Nanobody design against a peptidase M23 domain-containing protein

The target is a bacterial peptidase M23 domain-containing protein, possibly a single domain of it.

Target sequence: MGKNILQSPTGQGVRVDNMGDGHYGAQRNRNGHTYPHKGVDFLCKPGQSVVSPISGTITRLARPYSKGPYSGCVIENKKIKIKMFYVDVPPQAAGKAVFRGEHIGIAQDISLKYGREMKPHIHMQVERVDPELLLQEGL

Starting nanobody (VHH), numbered sequentially along the chain: EVQLVESGGGLVQAGGSLRLSCVASGITLSSYANAWYRQPPGNERDWVATIVRTKPVYADSVKGRFTVSRDNAKNTLYLQMNSLEPEDTATYYCWDHAAFIWGQGTLVTVSS

The predicted pose of the binder on its target:
């Protein structure tokens, strides 16, 4: 298995900093409870273009918190469903088809919420995947 | 009807300068985010620069050479391109965040 099924939404690596490890499965703590990171945090430059990891439809907007300025979206096709946070996606994007690598929104700056030691990043999470997609060795 | 129209592209020698304009109609470019992208021949569309309110942000490949600005009175987004290189050859597109639309593009060709 040598090819990536998903395109990086920022073209940058995974966040690792003094505030945490952005890799899938990394330990998180909230209010005394530990849980594994359910996605991947990709480094970003606030204000940069964020692209779709897959070809599909932006089916809805999504919010990481009940209040505040941070937002995101869900993009899906028949084989895979992706949720993304810390990307500003306008209401007019809902229902639109996008290609893998196509612009979907503007990177937000989550470091403004958590402090400068947390590098700005985009959270990407796989919500659903057809397991046959994971059997491919190339084309 | 809502549209973005880019202009100012053309043929320029390496080391030269060019200013692109993007005039919006049917919407106001006013209050949030606009961006420039480019599509080199045979390649995918790449981000160049964004202006978020008044703050510009640039791709590393153009930082220090390109300047994005917006003139709200003229409803126009600009891209000043200096020290052009052959690798800057592309069709340049304007983007409006709120309307989620692209312009039609303007071709820039940088010859060596």
């Amino acid at each position: 298995m040598g090819k990536n099924i998903l395109q990086s939404p920022t073209g940058q690596g995974v966040r690792v900093d003094n505030m945490g490890d952005g890799h899938y499965g990394a330990q998180r703590n909230r209010n005394g409870h530990t849980y594994p990171h359910k996605g991947v945090d990709f480094l970003c430059k606030p204000g940069q273009s964020v692209v779709s990891p897959i070809s599909g439809t932006i089916t809805r907007l999504a919010r990481p918190y009940s209040k505040g300025p941070y937002s995101g979206c869900v993009i899906e096709n028949k084989k895979i469903k992706i949720k993304m946070f810390y990307v500003d996606v306008p209401p007019q994007a809902a229902g639109k088809a996008v290609f893998r690598g196509e612009h979907i929104g503007i990177a937000q700056d989550i470091s403004l919420k958590y402090g400068r030691e947390m590098k700005p990043h985009i959270h990407m999470q796989v919500e659903r995947v057809d397991p046959e997609l994971l059997l491919q060795e190339g084309l | 009807e809502v549209q973005l129209v880019e202009s100012g592209g053309g043929l320029v020698q390496a080391g030269g300068s060019l200013r692109l304009s993007c005039v919006a109609s049917g919407i106001t470019l006013s209050s949030y985010a606009n961006a420039w992208y480019r599509q080199p021949p045979g390649n995918e569309r790449d981000w160049v620069a964004t202006i978020v309110r008044t703050k510009p942000v640039y791709a590393d490949s153009v930082k220090g050479r390109f300047t994005v600005s917006r003139d709200n009175a003229k409803n126009t987004l600009y891209l000043q391109m200096n020290s052009l290189e052959p690798e800057d050859t592309a069709t340049y597109y304007c983007w409006d965040h709120a309307a989620f639309i692209w312009g039609q593009g303007t071709l820039v060709t940088v010859s060596s």

All structures and outcomes here are model predictions, and none comes from an experiment.

Design 1 makes two mutations in the starting nanobody, Y58W in CDR2 and H97W in CDR3. It comes out ahead in the prediction and becomes the baseline. Binder position 58 hydrogen-bonds to target K45 through its backbone, so that bond survives the change of side chain. H97 hydrogen-bonds to target D88 and lies against D88, P90 and I106, whereas W97 bonds to the backbone of D88 and covers the loop residues D88, V89 and P90. The broader ring may suit this loop, but neither mutation can be credited alone.

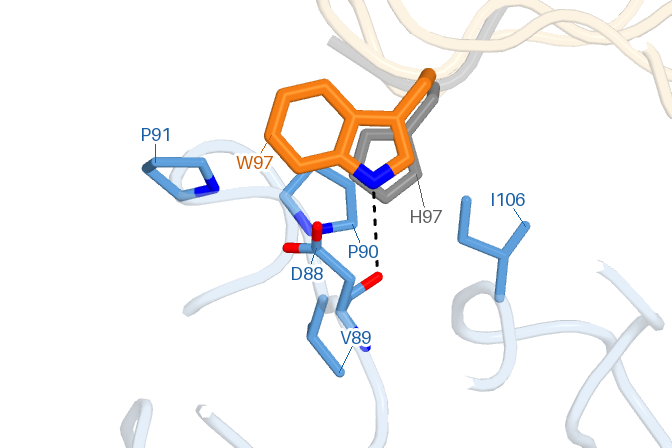
H97W beside target D88, V89, P90 and I106, with the old side chain in gray, the new one in orange and target residues in blue. These views use one predicted model apiece and draw its polar contacts as dashes; only those that persist from model to model count as bonds in the text.

Design 2 adds Y32D in CDR1 and F100Y in CDR3. It underperforms badly in silico and is dropped. In the baseline, Y32 rests against target D88 and hydrogen-bonds to it, while F100 sits among target P90, A93, K96 and I104. The variant cannot be placed reliably on the target, so its contacts are unknown. An aspartate at 32 would bring a negative charge near D88, making repulsion a plausible cause, although the effect of F100Y is not separated here.

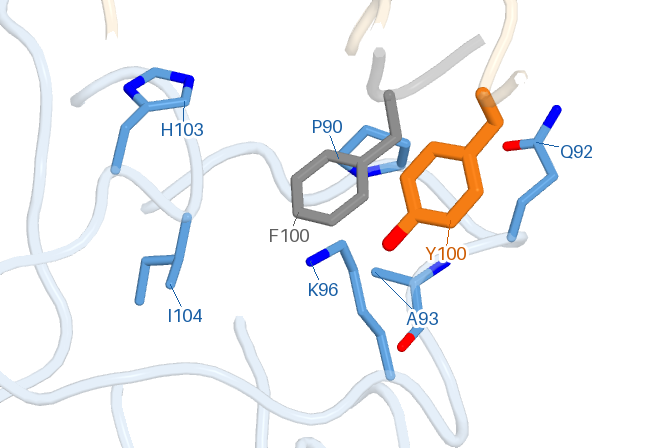
F100Y among target P90, Q92, A93, K96 and I104.

Design 3 pairs Y32G with W97A and falls far behind the baseline in the prediction. No dependable binding mode emerges. Both original rings touch target D88, and W97 also extends over V89 and P90. Glycine and alanine are too small to replace that surface, which probably leaves this target loop with little to hold it.

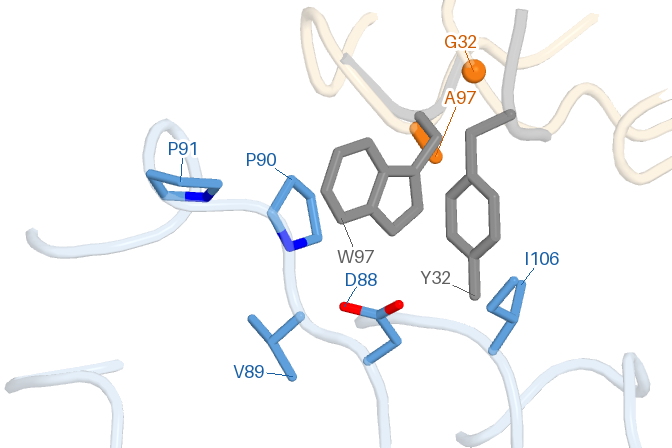
W97A and Y32G overlaid on the baseline pose, near target D88, V89, P90 and I106.

Design 4 carries the neighboring CDR1 mutations Y32F and A33V. It underperforms in silico, and the baseline stands. Phenylalanine lacks the hydroxyl that tyrosine can offer to target D88, and F32 keeps no consistent contact with the target. V33 settles against target I106, which A33 only grazes. That added hydrophobic contact apparently does not make up for the loss at D88.

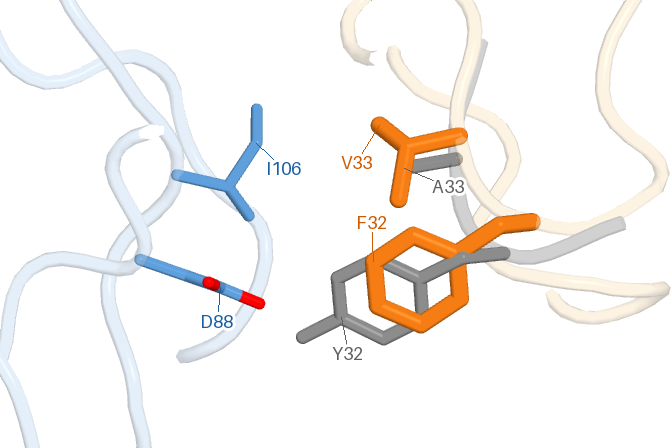
Y32F and A33V with target D88 and I106.

Design 5 combines T50H in CDR2 with F100I. The prediction puts it far behind, and neither mutation is kept. Baseline T50 hydrogen-bonds to the backbone of target G47, in a strand, and the F100 ring meets target P90, A93, K96 and I104. With no trustworthy pose for the variant, the cause is conjecture: histidine may be too bulky beside the strand, and branched isoleucine may cover the patch less well than a flat ring.

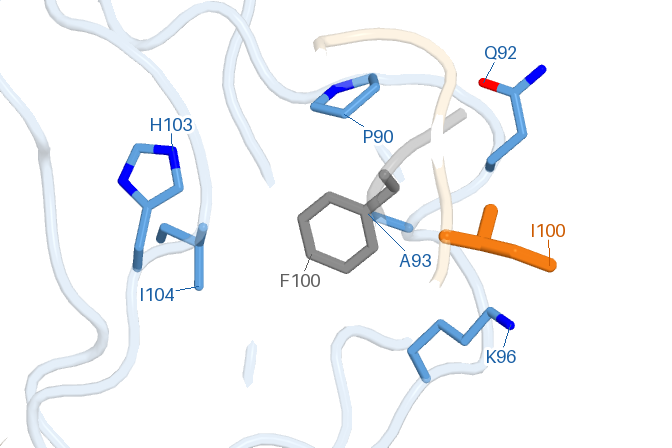
F100I overlaid on the baseline pose, among target P90, A93, K96 and I104.

Design 6 exchanges aromatic residues, with Y32W in CDR1 and W95Y in CDR3. It underperforms by a wide margin in silico and is set aside. Its position on the target is uncertain. In the baseline, Y32 bonds to target D88 and W95 lies across target H103 and I106. A larger ring at 32 could disturb the fit at D88, and a smaller one at 95 could cover less surface. Either or both may be responsible.

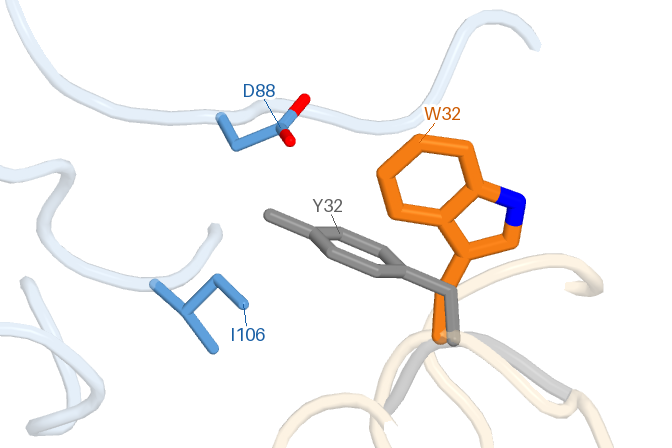
Y32W overlaid on the baseline pose, next to target D88 and I106.

Design 7 makes the single mutation W97E and comes out far behind in the prediction. The baseline's contacts from W97 to target D88, V89 and P90 give way to a complex with no well-defined arrangement. This time the loss belongs to position 97 alone. Glutamate removes the ring and would put a carboxylate beside that of D88, so lost packing and charge repulsion are both likely contributors. W97 stays.

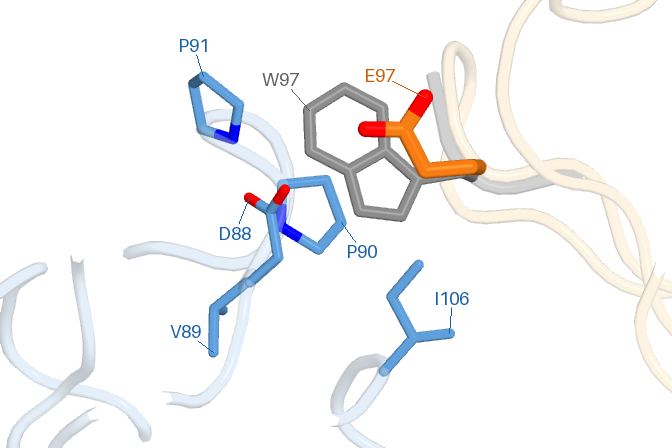
W97E overlaid on the baseline pose, beside target D88, V89 and P90.

Design 8 introduces T50D and W97K. In silico it underperforms heavily, leaving the baseline unchanged. Lysine could in principle pair with target D88, but no reliable pose supports such a salt bridge. A flexible chain may be a poor substitute for the ring over target V89 and P90. Aspartate at 50 also cannot donate a side-chain hydrogen bond as threonine can, which may cost the link to the target G47 backbone.

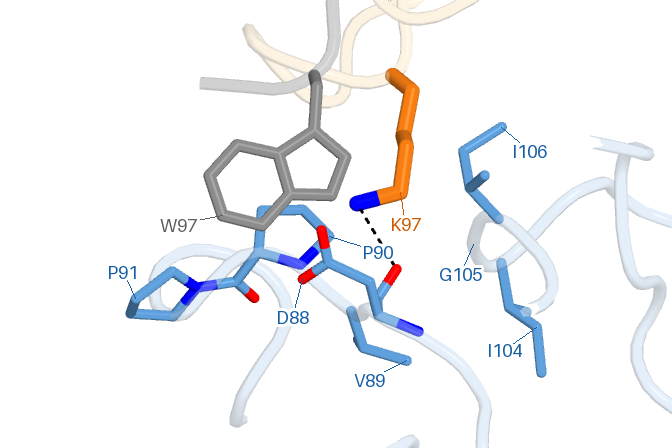
W97K with target D88, V89, P90, I104 and I106.

Design 9 changes CDR3 at two places, W97D and F100M, and lands far behind the baseline in the prediction. The model finds no convincing placement for it. The mutations remove both rings that touch target P90, and D97 would again set an acid near target D88. This agrees with the W97E result, though it leaves the effect of methionine unknown.

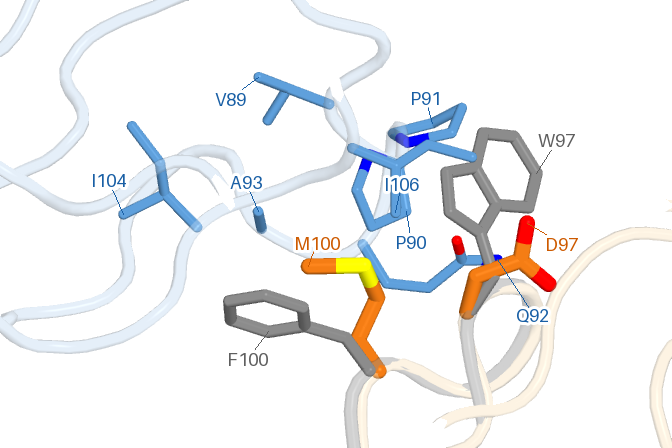
F100M and W97D overlaid on the baseline pose, near target V89, P90, A93, I104 and I106.

Design 10 has only T50N. It outperforms the baseline in silico and replaces it, so Y58W, H97W and T50N now go forward. N50 keeps the hydrogen bond that threonine makes to the backbone of target G47, and nearby binder V52 gains a contact with target I106. The neutral amide may preserve the strand contact while letting CDR2 sit more snugly.

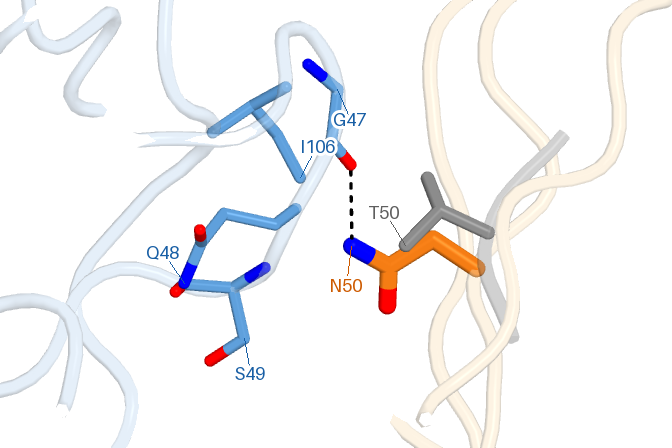
T50N beside target G47, Q48, S49 and I106.

Design 11 applies Y32F and A33L to this new baseline. It trails far behind in the prediction and is discarded. In the baseline, Y32 bonds to target D88 and A33 already rests on target I106. The variant has no credible pose to compare. Leucine may overfill a space that a methyl group occupies comfortably, compounding the removal of the tyrosine hydroxyl.

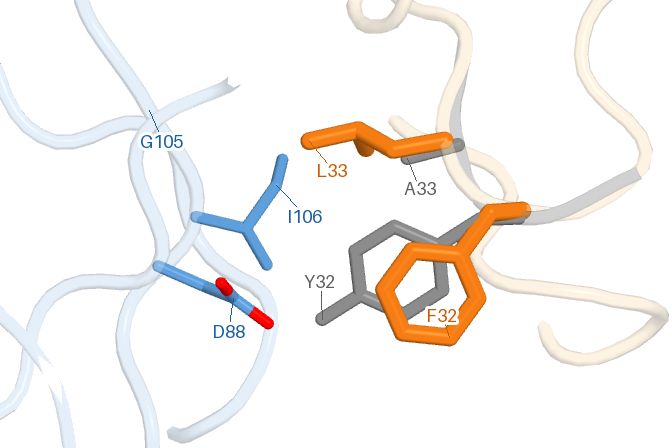
A33L and Y32F overlaid on the baseline pose, with target D88, G105 and I106.

Design 12 is Y32F by itself. It underperforms in silico, so tyrosine is retained. F32 still lies against target D88 but cannot hydrogen-bond to it, suggesting that the hydroxyl is useful in this baseline. The setback is smaller than in design 11, which differs only by A33L, so leucine appears to carry its own cost, at least alongside F32.

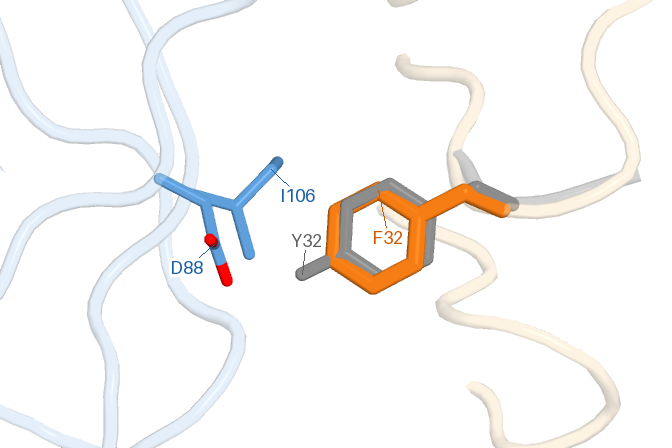
Y32F next to target D88 and I106.

Design 13 joins the reversion N50T to F100W. It comes out far behind in the prediction, and the baseline holds. The nanobody docks differently: T50 touches target H103, whereas N50 bonds to the G47 backbone. W100 still meets target P90, A93 and K96, but trades I104 for Q92. Undoing T50N probably explains some of the loss. However, T50 bonds to G47 in the earlier baselines, so the bulk of W100 is the likelier cause of the shift.

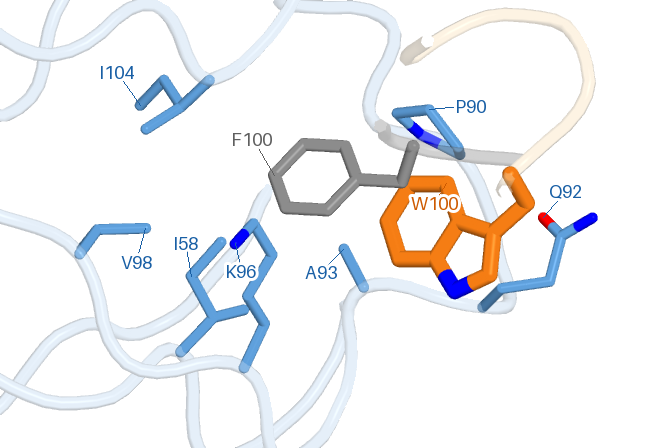
F100W among target I58, P90, Q92, A93, K96 and I104.

Design 14 brings in Y32W and N50Y. It underperforms severely in silico and is not carried forward. The replaced residues hydrogen-bond to target D88 and the G47 backbone, respectively, and the variant's binding geometry is unresolved. Tyrosine may crowd the target strand, as suspected for histidine at 50. Y32W also appears in design 6, so the blame cannot be assigned to N50Y alone.

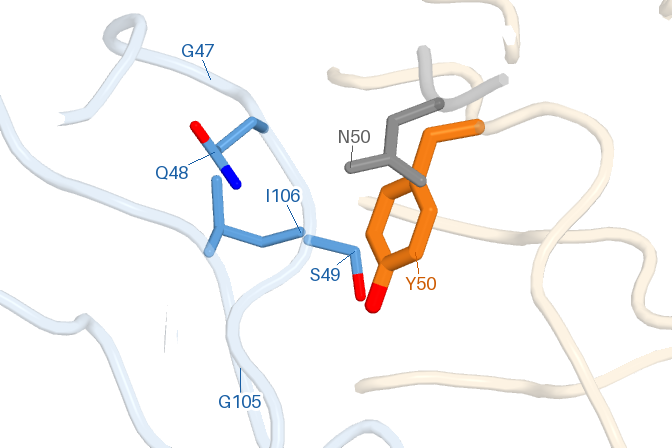
N50Y with target G47, Q48, S49 and I106.

Design 15 combines the reversion W97H with F100Y. It comes out ahead in the prediction and becomes the baseline. In the preceding baseline, W97 touches target D88, V89, P90 and I106 without a hydrogen bond. H97 covers just D88 and P90 but bonds to D88. Y100 retains the phenylalanine's contacts with target P90, A93, K96 and I104, adds I58 and Q92, and hydrogen-bonds to the I104 backbone.

Elsewhere, binder W47 and N50 gain hydrogen bonds to target S49, binder Y32 reaches target I106, and binder W95 loses contact with target P90. The new polar contacts plausibly explain the gain, though the two mutations are not separated. F100Y is evidently acceptable alongside H97, which points toward Y32D as the problem in design 2, without excluding a poor fit between Y100 and W97.

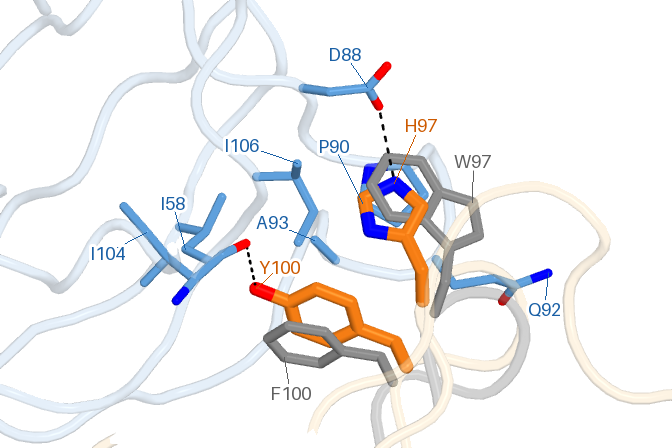
F100Y and W97H among target I58, D88, P90, Q92, A93 and I104.

Design 15 is the best overall. It far outperforms the starting nanobody in silico, and its interface is predicted with confidence. Its net mutations are T50N, Y58W and F100Y.

Final sequence: EVQLVESGGGLVQAGGSLRLSCVASGITLSSYANAWYRQPPGNERDWVANIVRTKPVWADSVKGRFTVSRDNAKNTLYLQMNSLEPEDTATYYCWDHAAYIWGQGTLVTVSS

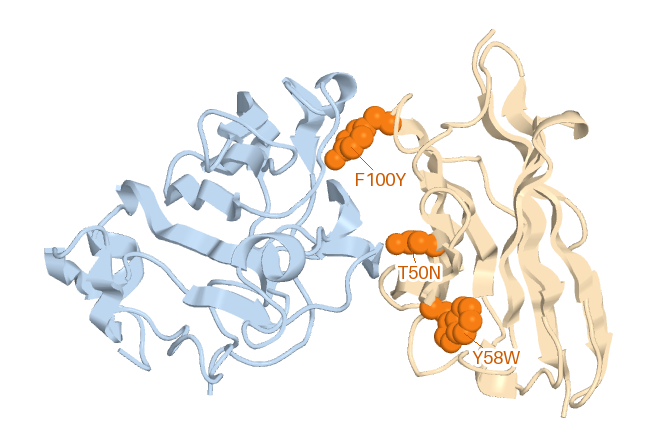
The whole final complex, with the target in pale blue, the binder in pale orange and the side chains that differ from the start as orange spheres.

Around target D88 and P90, the predictions favor binder rings that can also hydrogen-bond. Position 97 accepts histidine or tryptophan, and the best combination is H97 with Y100, whose ring lies between P90, the short helix and I104. Tyrosine is preferred at binder position 32, although it only packs against D88 and I106 in the final model, so its earlier hydrogen bond may not be the whole reason. Alanine suits position 33, next to target I106.

Along target K45 to S49, the predictions favor a compact, neutral hydrogen-bonding residue at binder position 50, with asparagine ahead of threonine. Position 58 bonds through its backbone, and no side-chain preference is established there. Several unmutated binder residues also carry the modelled interface: Y37 and W47 bond to target S49, V52 and V57 lie against G47, D60 forms a salt bridge with K45, and Y37 and W102 join W95 around H103.

The predictions argue against acidic residues facing target D88 and against stripping the rings from binder positions 32, 97 or 100. They also disfavor designs with leucine at 33, aspartate or a ring at 50, or tryptophan at 32 or 100. Most of these warnings come from paired mutations and are less certain than those against W97E and Y32F, each tested alone.